Shaping an antibody Fv against an anti-sigma factor antagonist

The target is a bacterial anti-sigma factor antagonist: MEMTISKERQTTIFTLKGRLDSNTAPQFEKQLHDFLVAPSSHLVFDFDDLEYISSAGLRIILNTAKAYNSSPYRFVACAMQEHVQEVFEISGFDSFITIHRSVDESLAALNEE

The starting design is an antibody Fv: VH: QVQLVQSGAEVKKPGSSVKVSCKASGYTFTTKVMHWVRQAPGQGLEWMGWIYPKSGYTQYNEKFKGRVTITADKSTSTAYMELSSLRSEDTAVYYCARAYDGSFYWGQGTTVTVSS VL: DIQMTQSPSSLSASVGDRVTITCKASQNDGIFHAWYQQKPGKAPKSLISSILGLASGVPSRFSGSGSGTDFTLTISSLQPEDFATYFCQQQYLDISTFGQGTKVEIK

Structure prediction before any mutation:
């Protein structure tokens, strides 16, 4: 799995590529750690190039949502491929995580406030 | 308004099959998992399985695997549960339930009585 | 397999009593948890979920707490309409498990 972090207008964007599974989840958790302990901006996960997510990946997404829910900042996801979005729907994650079509749509929604 | 309306009560003989329907309205049927749960008289809730209507993907409780079939008709927003090789122990109220928001929204239940 | 054990299986209480029901999961998964109320002849009704808290229309005398494997439903001042059976539920991703139920009866 490859990951890129960028910032735009007080929003941090994690761009995820490849697979988020039990083999790649530990490295992702390490890079995410400081953002979850002390959220300092809105957070977007860009799933455009993420091809697979496992239960290990979903647990990280849950922990991210929990951390941001107790902060003044928002966490959203975007650009999911259909099969990844189906995993979220089957697991019920779409009920508490907002999923936008694109990074641009996410930034627009986050900056209305 | 979310509604789950189930088919009416049924009386069945041992060895036969029953097919219970659950018509959904008030939400996007295809993208929400539909569960089936039963409750024997005076007993607790027993999870049977689920369907994801968009793709027809299913999962079953191992206890019922081989006897239960869960299906969905996207055009009518209706889920079905069919239980075969019925026994008297299958006498129960059968519920459909939509999973969303970390909890279930329940249908009214369908009483199935299996007696000789 | 995750097993859910409720305690007690039944209890007798008077109107105005504080009632506490506990639920213990066999594994510490911490995904989704919920509590349901069921009256005779009726479908279960959602009371509390770990995601949303109190369900719409549920009185504030109901509260839920807990983490890890231990979860508690509390009714702070029991009312006549609260005599019912209560179930806990855990969802681990797409698999659901219910506790065996706790019947709350009038003393």
């Amino acid at each position: 799995m490859e990951m890129t972090i960028s910032k735009e207008r007080q929003t941090t964007i994690f761009t995820l590529k490849g697979r988020l599974d039990s083999n790649t989840a530990p490295q992702f958790e390490k890079q995410l750690h400081d953002f979850l302990v002390a959220p300092s901006s809105h957070l977007v996960f860009d799933f455009d190039d993420l091809e697979y997510i496992s239960s290990a990946g979903l647990r990280i997404i849950l922990n991210t949502a929990k951390a941001y829910n107790s902060s003044p900042y928002r966490f959203v996801a975007c650009a999911m491929q259909e099969h990844v979005q189906e995993v979220f729907e089957i697991s019920g994650f779409d009920s508490f995580i907002t999923i936008h079509r694109s990074v641009d749509e996410s930034l627009a929604a986050l900056n209305e406030e | 308004q979310v509604q789950l309306v189930q088919s009416g009560a049924e009386v069945k003989k041992p060895g036969s099959s029953v097919k219970v329907s659950c018509k959904a309205s008030g939400y996007t049927f295809t993208t929400k998992v539909m569960h089936w749960v039963r409750q024997a008289p005076g007993q607790g809730l027993e999870w049977m399985g689920w369907i994801y209507p968009k793709s027809g993907y299913t999962q079953y409780n191992e206890k019922f695997k081989g006897r239960v079939t869960i299906t969905a008709d996207k055009s009518t927003s209706t889920a079905y549960m069919e239980l075969s090789s019925l026994r008297s122990e299958d006498t129960a109220v059968y519920y459909c339930a939509r999973a969303y928001d970390g909890s279930f929204y329940w249908g009214q239940g369908t009483t199935v009585t299996v007696s000789s | 397999d995750i097993q859910m054990t409720q305690s007690p299986s039944s209890l007798s209480a008077s109107v105005g009593d504080r009632v506490t029901i506990t639920c213990k999961a066999s594994q510490n998964d911490g995904i989704f948890h919920a509590w349901y109320q069921q009256k005779p002849g009726k479908a279960p009704k959602s009371l509390i979920s770990s995601i949303l808290g109190l369900a719409s229309g549920v009185p504030s005398r109901f509260s839920g707490s807990g983490s890890g494997t231990d979860f508690t439903l509390t009714i702070s001042s029991l009312q006549p309409e609260d005599f019912a059976t209560y179930f806990c539920q855990q969802q681990y991703l797409d698999i659901s498990t219910f506790g065996q139920g706790t019947k709350v009866e009038i003393k």

The structures are modeled, so every binding effect described here is a prediction. Heavy and light chain residues carry the prefixes H: and L:, target residues carry none, and numbering runs sequentially along each chain.

The Fv sits on a mostly helical surface. H:V33, H:W50 and H:Y52 gather around I90, while H:K54 pairs with E82. In the light chain, L:F32, L:I51 and L:L93 cover a hydrophobic patch including L58, F93 and F96. Each design builds on, and is compared with, the best design so far.

1. Q: What does H:T31→D + L:D29→E + L:I31→P + L:I51→V do? A: Predicted affinity decreases sharply. No reliable pose emerges. Originally H:T31 rests on E89, L:D29 hydrogen-bonds to R59, L:I31 grazes R59 and L62, and L:I51 covers F96. Aspartate beside E89 may be repelled, but the changes cannot be separated.

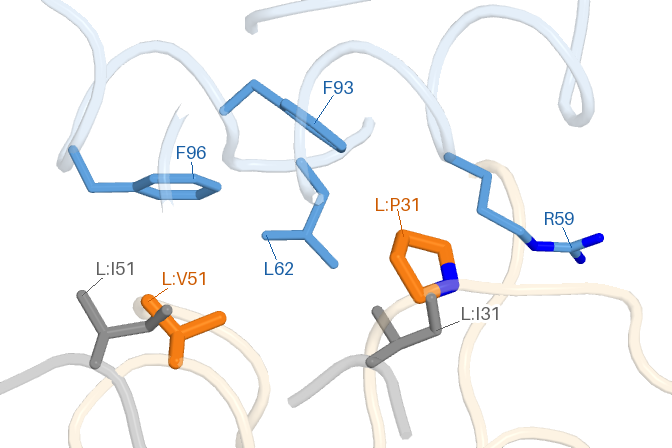
L:I31→P + L:I51→V near R59, L62, F93 and F96, with old side chains gray, new ones orange and target residues blue. These views use one predicted model apiece and draw its polar contacts as dashes; some don't hold up in repeat predictions, and the text doesn't count them.

2. Q: How does H:K54→H fare in CDR-H2? A: It is predicted to be strongly deleterious. The model no longer places the Fv with confidence. Histidine, shorter and mostly uncharged, probably cannot replace lysine's salt bridge to E82.

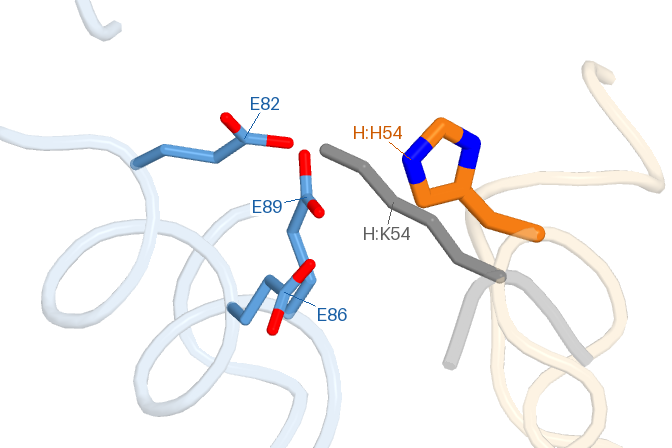
H:K54→H near E82, E86 and E89.

3. Q: And H:Y52→D, in the same loop? A: Predicted affinity decreases. Tyrosine lies against E86, E89 and I90 and hydrogen-bonds to E89. Aspartate gives up I90 and brings negative charge close to both glutamates, a likely source of repulsion. The pose shifts, and H:K54 reaches E89 while L:F32 leaves F96.

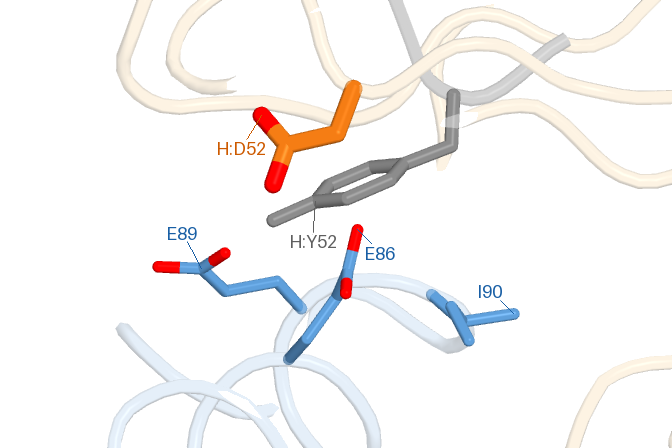
H:Y52→D near E86, E89 and I90.

4. Q: What comes of H:K32→Y + H:V33→F + H:W50→T + H:D101→L? A: Predicted affinity falls steeply. The pose becomes uncertain. H:K32 and H:D101 only brush D94 and S95 beforehand, whereas H:V33 and H:W50 press on I90. Resizing that pair may spoil the fit, though no change is tested alone.

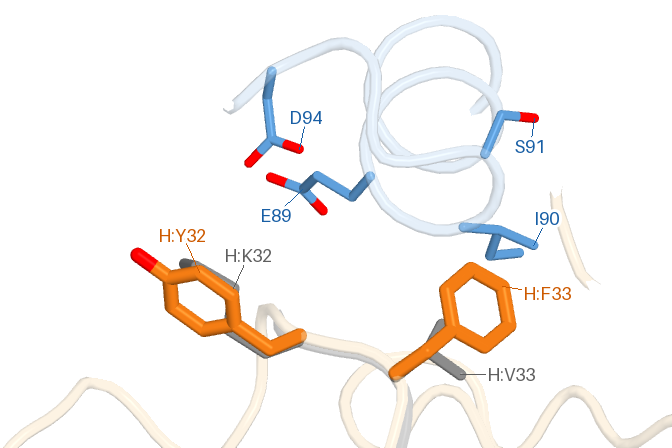
H:V33→F + H:K32→Y, overlaid on the earlier pose, near E89, I90, S91 and D94.

5. Q: What about H:Y52→F + L:Y92→H? A: The pair is predicted to be neutral. Phenylalanine keeps the packing on E86, E89 and I90 without the hydrogen bond, and H:K54 gains a salt bridge to E89. Histidine gives up a marginal R59 contact. At H:52, the ring seems to matter more than the hydroxyl.

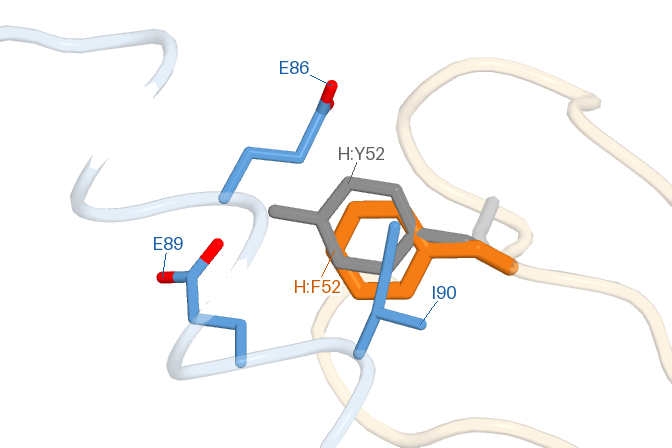
H:Y52→F near E86, E89 and I90.

6. Q: What happens with L:I31→D in CDR-L1? A: A large decrease in affinity is predicted. No dependable pose remains. Isoleucine only skims R59 and L62, so lost contacts explain little. Despite the nearby arginine, a charge may be costly beside this hydrophobic patch.

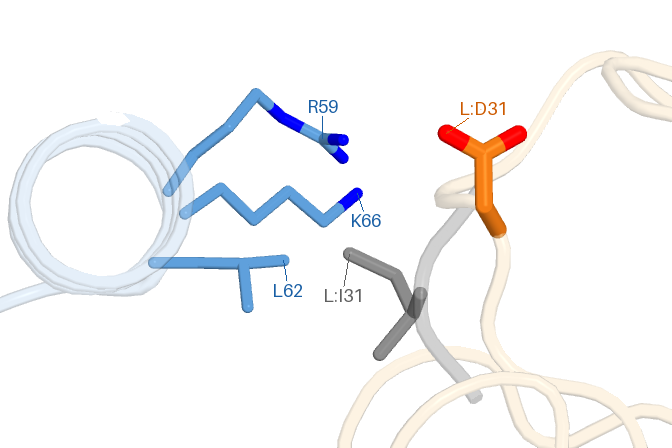
L:I31→D, overlaid on the earlier pose, near R59, L62 and K66.

7. Q: How does H:T31→K + H:Y52→L turn out? A: It is predicted to be highly deleterious. Both original residues contact E89, and the variant has no convincing pose. Lysine might suit that glutamate, while leucine may be a poor substitute for a flat ring, but either change could be responsible.

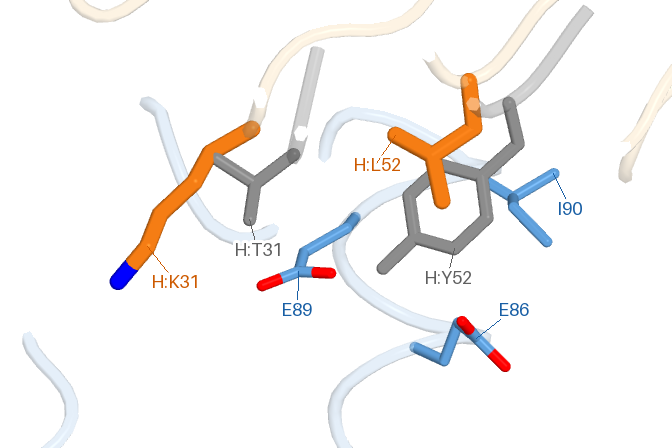
H:Y52→L + H:T31→K near E86, E89 and I90.

8. Q: What does H:S55→R do in CDR-H2? A: Predicted affinity increases. Serine makes no lasting contact, whereas arginine lies along E86 and forms a salt bridge with it. Its length and positive charge appear to suit this acidic stretch. The change is carried forward.

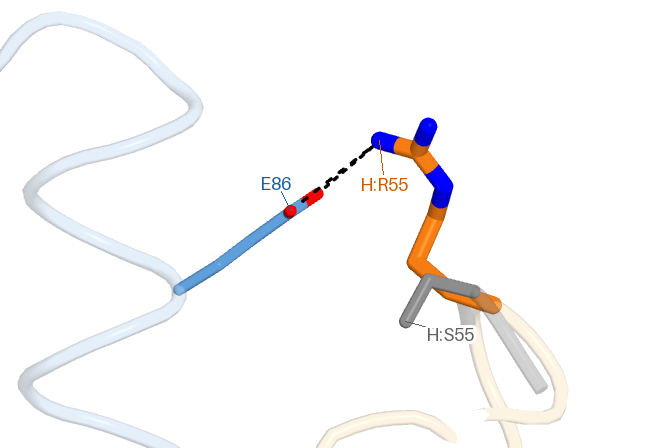
H:S55→R beside E86.

9. Q: What follows from L:I31→L + L:L93→V? A: The pair is predicted to be beneficial. L:I31, by now touching R59 and F93, becomes a leucine touching just F93. Valine in CDR-L3 retains the contact with target S55. These contacts do not explain the gain, but both changes are kept.

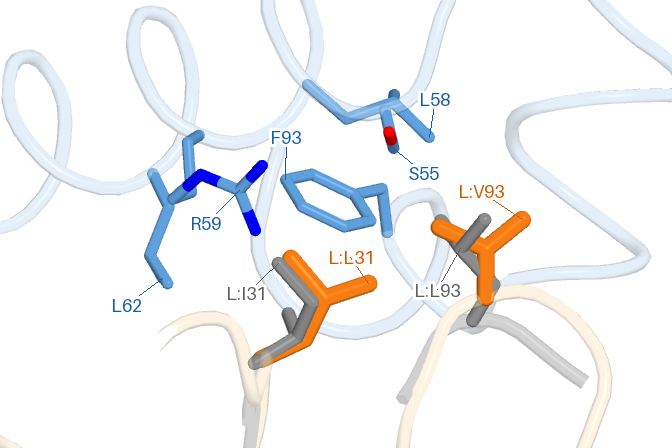
L:I31→L + L:L93→V near S55, L58, R59, L62 and F93.

10. Q: What about H:T31→S + L:G30→T? A: Predicted affinity decreases. Threonine at L:30 turns a faint R59 contact into a backbone hydrogen bond, and L:Y92 engages S55. Serine at H:31, however, only grazes E89 and D94. Losing threonine's packing on E89 may outweigh the additions, though neither change is isolated.

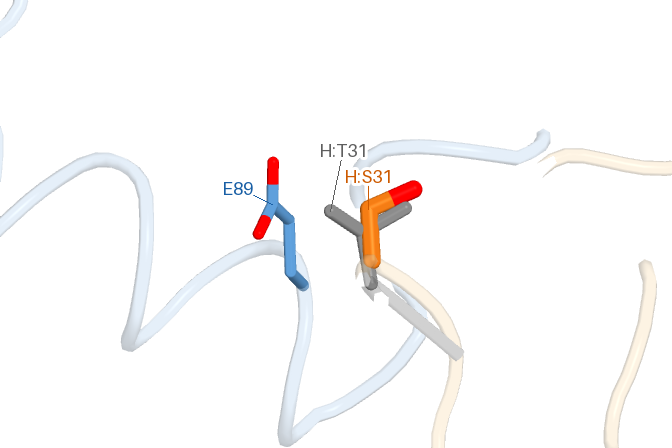
H:T31→S beside E89.

11. Q: How does L:F32→L fare in CDR-L1? A: Predicted affinity holds roughly steady. Leucine contacts L62 instead of F93 and F96, while L:L31 picks up R59 and L:I51 picks up K66. One hydrophobic contact seems to substitute for another. The change is not retained from this design.

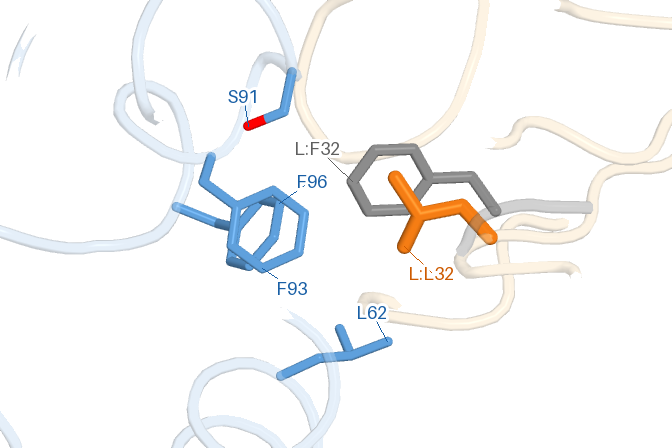
L:F32→L near L62, S91, F93 and F96.

12. Q: What does H:A99→M + L:F32→L + L:L52→P + L:V93→F do? A: The combination is predicted to be beneficial. L:F93 trades valine's S55 contact for L58, V87, I90 and S91, plausibly filling a largely nonpolar surface. L:L32 keeps F93 and F96 and adds L62. From previously idle positions, H:M99 meets G92 and the L:P52 backbone hydrogen-bonds to N69. CDR-H3 now holds S95 through the backbones of H:D101 and H:G102, as H:Y100 lets go. L:F32→L is neutral alone and the others are not isolated, so credit stays with the set, which is carried forward.

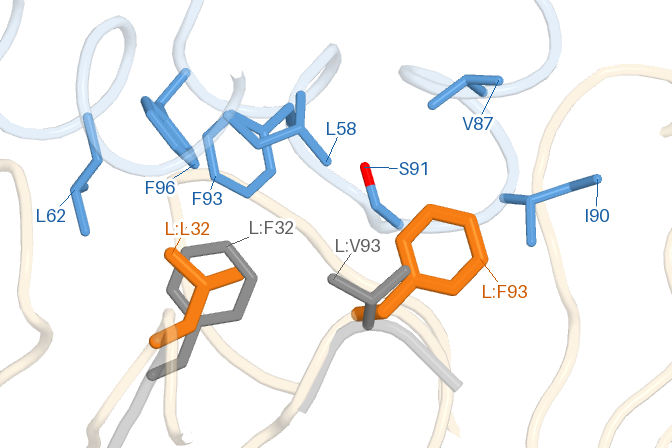
L:F32→L + L:V93→F near L58, L62, V87, I90, F93 and F96.

13. Q: What comes of H:R55→K + L:D29→F + L:L31→M + L:S50→T? A: The set is predicted to be neutral. Lysine preserves arginine's salt bridges, now to E82 and E86. Methionine keeps L58, R59 and F93 and adds S55. Formerly slight contacts firm up, with the L:F29 backbone bonding to R59 and L:T50 resting on K66. Extra contacts evidently need not help, and the changes are dropped.

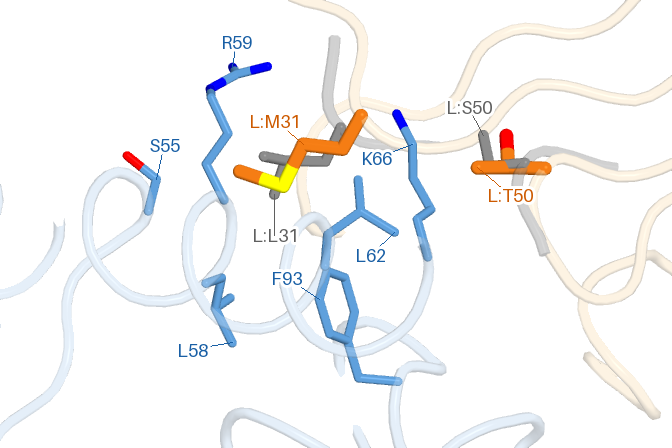
L:L31→M + L:S50→T near S55, L58, R59, K66 and F93.

14. Q: And L:L32→D + L:Y92→K? A: This pair is predicted to be deleterious. Aspartate loses F93 and F96 and scarcely reaches L62, while lysine loses tyrosine's packing and hydrogen bond with S55. L:F93 also slips off V87 and I90. Charge probably suits this hydrophobic region poorly, though each change's share is unknown.

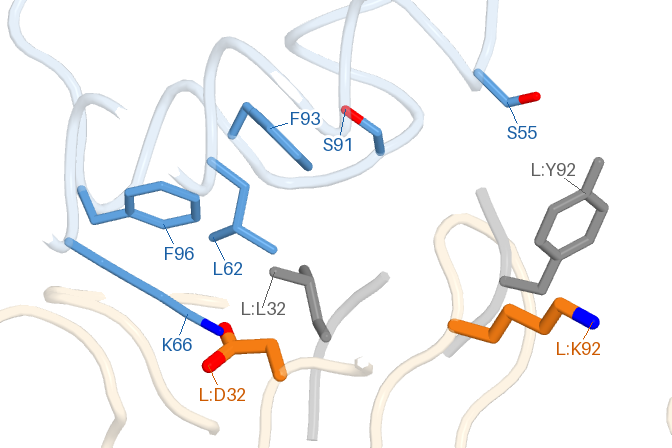
L:L32→D + L:Y92→K near S55, L62, F93 and F96.

15. Q: How does H:K54→R + H:D101→K turn out? A: Predicted affinity is essentially unchanged. Arginine maintains the salt bridges to E82 and E86 and adds packing on E82. H:101 bonds to S95 backbone to backbone before and after, which may explain why reversing its charge is tolerated. Neither change is kept.

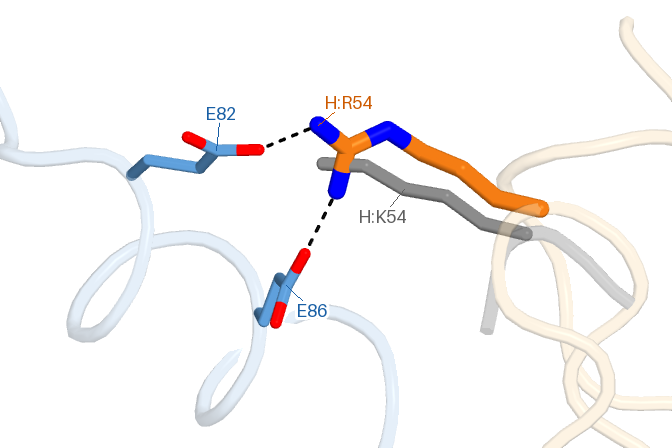
H:K54→R near E82 and E86.

16. Q: What happens with H:Y52→K + H:K54→H + L:L31→K + L:P52→S? A: Predicted affinity drops heavily. No trustworthy pose is found. The replaced residues had supplied the ring on I90, salt bridges to E82 and E86, packing on L58 and F93, and a bond to N69. H:K54→H, damaging alone earlier, may be sufficient.

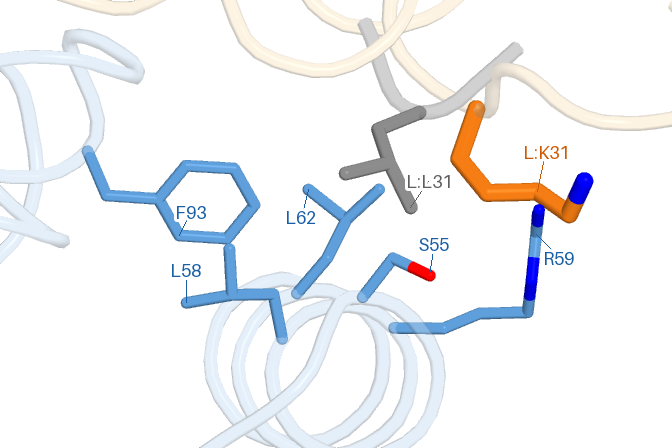
L:L31→K, overlaid on the earlier pose, near L58, R59, L62 and F93.

17. Q: What does L:G30→Q do in CDR-L1? A: It is predicted to be neutral. Glycine's backbone hydrogen bond to R59 gives way to a glancing contact, suggesting that this bond contributes little. Glycine stays.

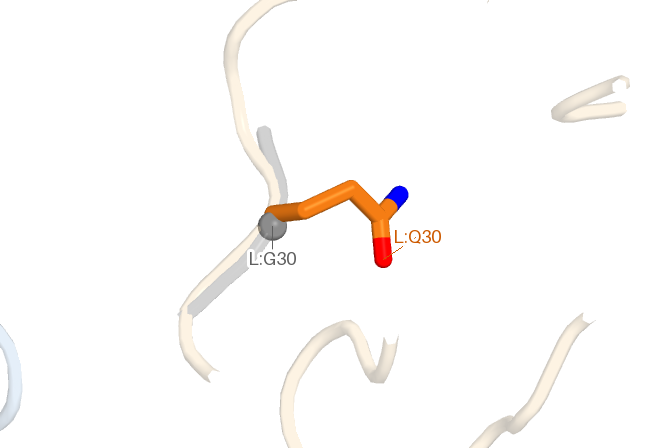
L:G30→Q, with no target residue near enough to be drawn.

18. Q: What about L:P52→A + L:Q91→G? A: Predicted affinity decreases greatly. Alanine hardly reaches N69, although L:I51 now bonds there, and glycine loses glutamine's hydrogen bond to the S91 backbone. H:M99 also leaves G92, and H:G102 leaves S95. Added flexibility in CDR-L2 and CDR-L3 may unsettle the interface, but neither change can be singled out.

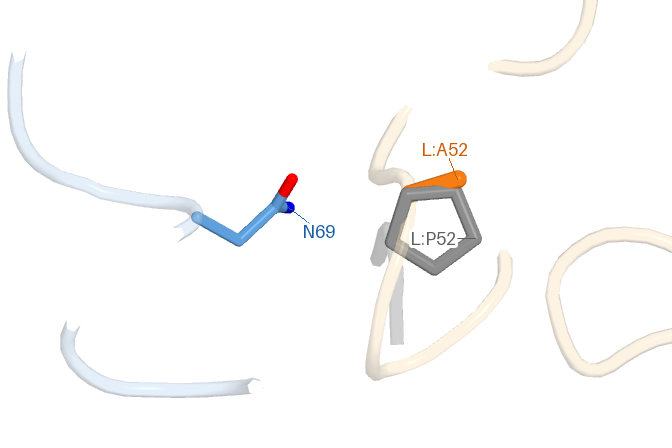
L:P52→A beside N69.

Design 12 is the best overall, with much higher predicted affinity than the start and a confidently modeled interface. It carries H:S55→R + H:A99→M + L:I31→L + L:F32→L + L:L52→P + L:L93→F.

Final design: VH: QVQLVQSGAEVKKPGSSVKVSCKASGYTFTTKVMHWVRQAPGQGLEWMGWIYPKRGYTQYNEKFKGRVTITADKSTSTAYMELSSLRSEDTAVYYCARMYDGSFYWGQGTTVTVSS VL: DIQMTQSPSSLSASVGDRVTITCKASQNDGLLHAWYQQKPGKAPKSLISSIPGLASGVPSRFSGSGSGTDFTLTISSLQPEDFATYFCQQQYFDISTFGQGTKVEIK

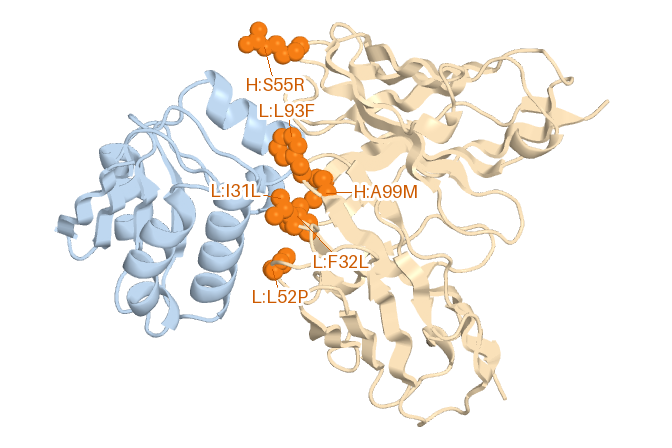
The final complex, with the target pale blue, the binder pale orange and side chains that differ from the start as orange spheres.

What does this target want from a binder? The predictions favor long, positive side chains, lysine or arginine, at H:54 and H:55 facing E82 and E86. They favor an aromatic ring at H:52 over E86, E89 and I90, with H:T31, H:V33 and H:W50 retained around it.

Across L58, L62, V87, F93 and F96, they favor hydrophobic residues: leucine or methionine at L:31, leucine or phenylalanine at L:32, and phenylalanine at L:93. That last choice, like H:M99 and L:P52, is supported only in combination. Hydrogen bonds from L:Q91 to S91, L:P52 to N69 and the CDR-H3 backbone to S95 complete the modeled interface.

The predictions argue against aspartate at H:52 or L:31 and histidine at H:54. With less certainty, they also discourage other charges against the hydrophobic patch and trimming L:P52 and L:Q91 together.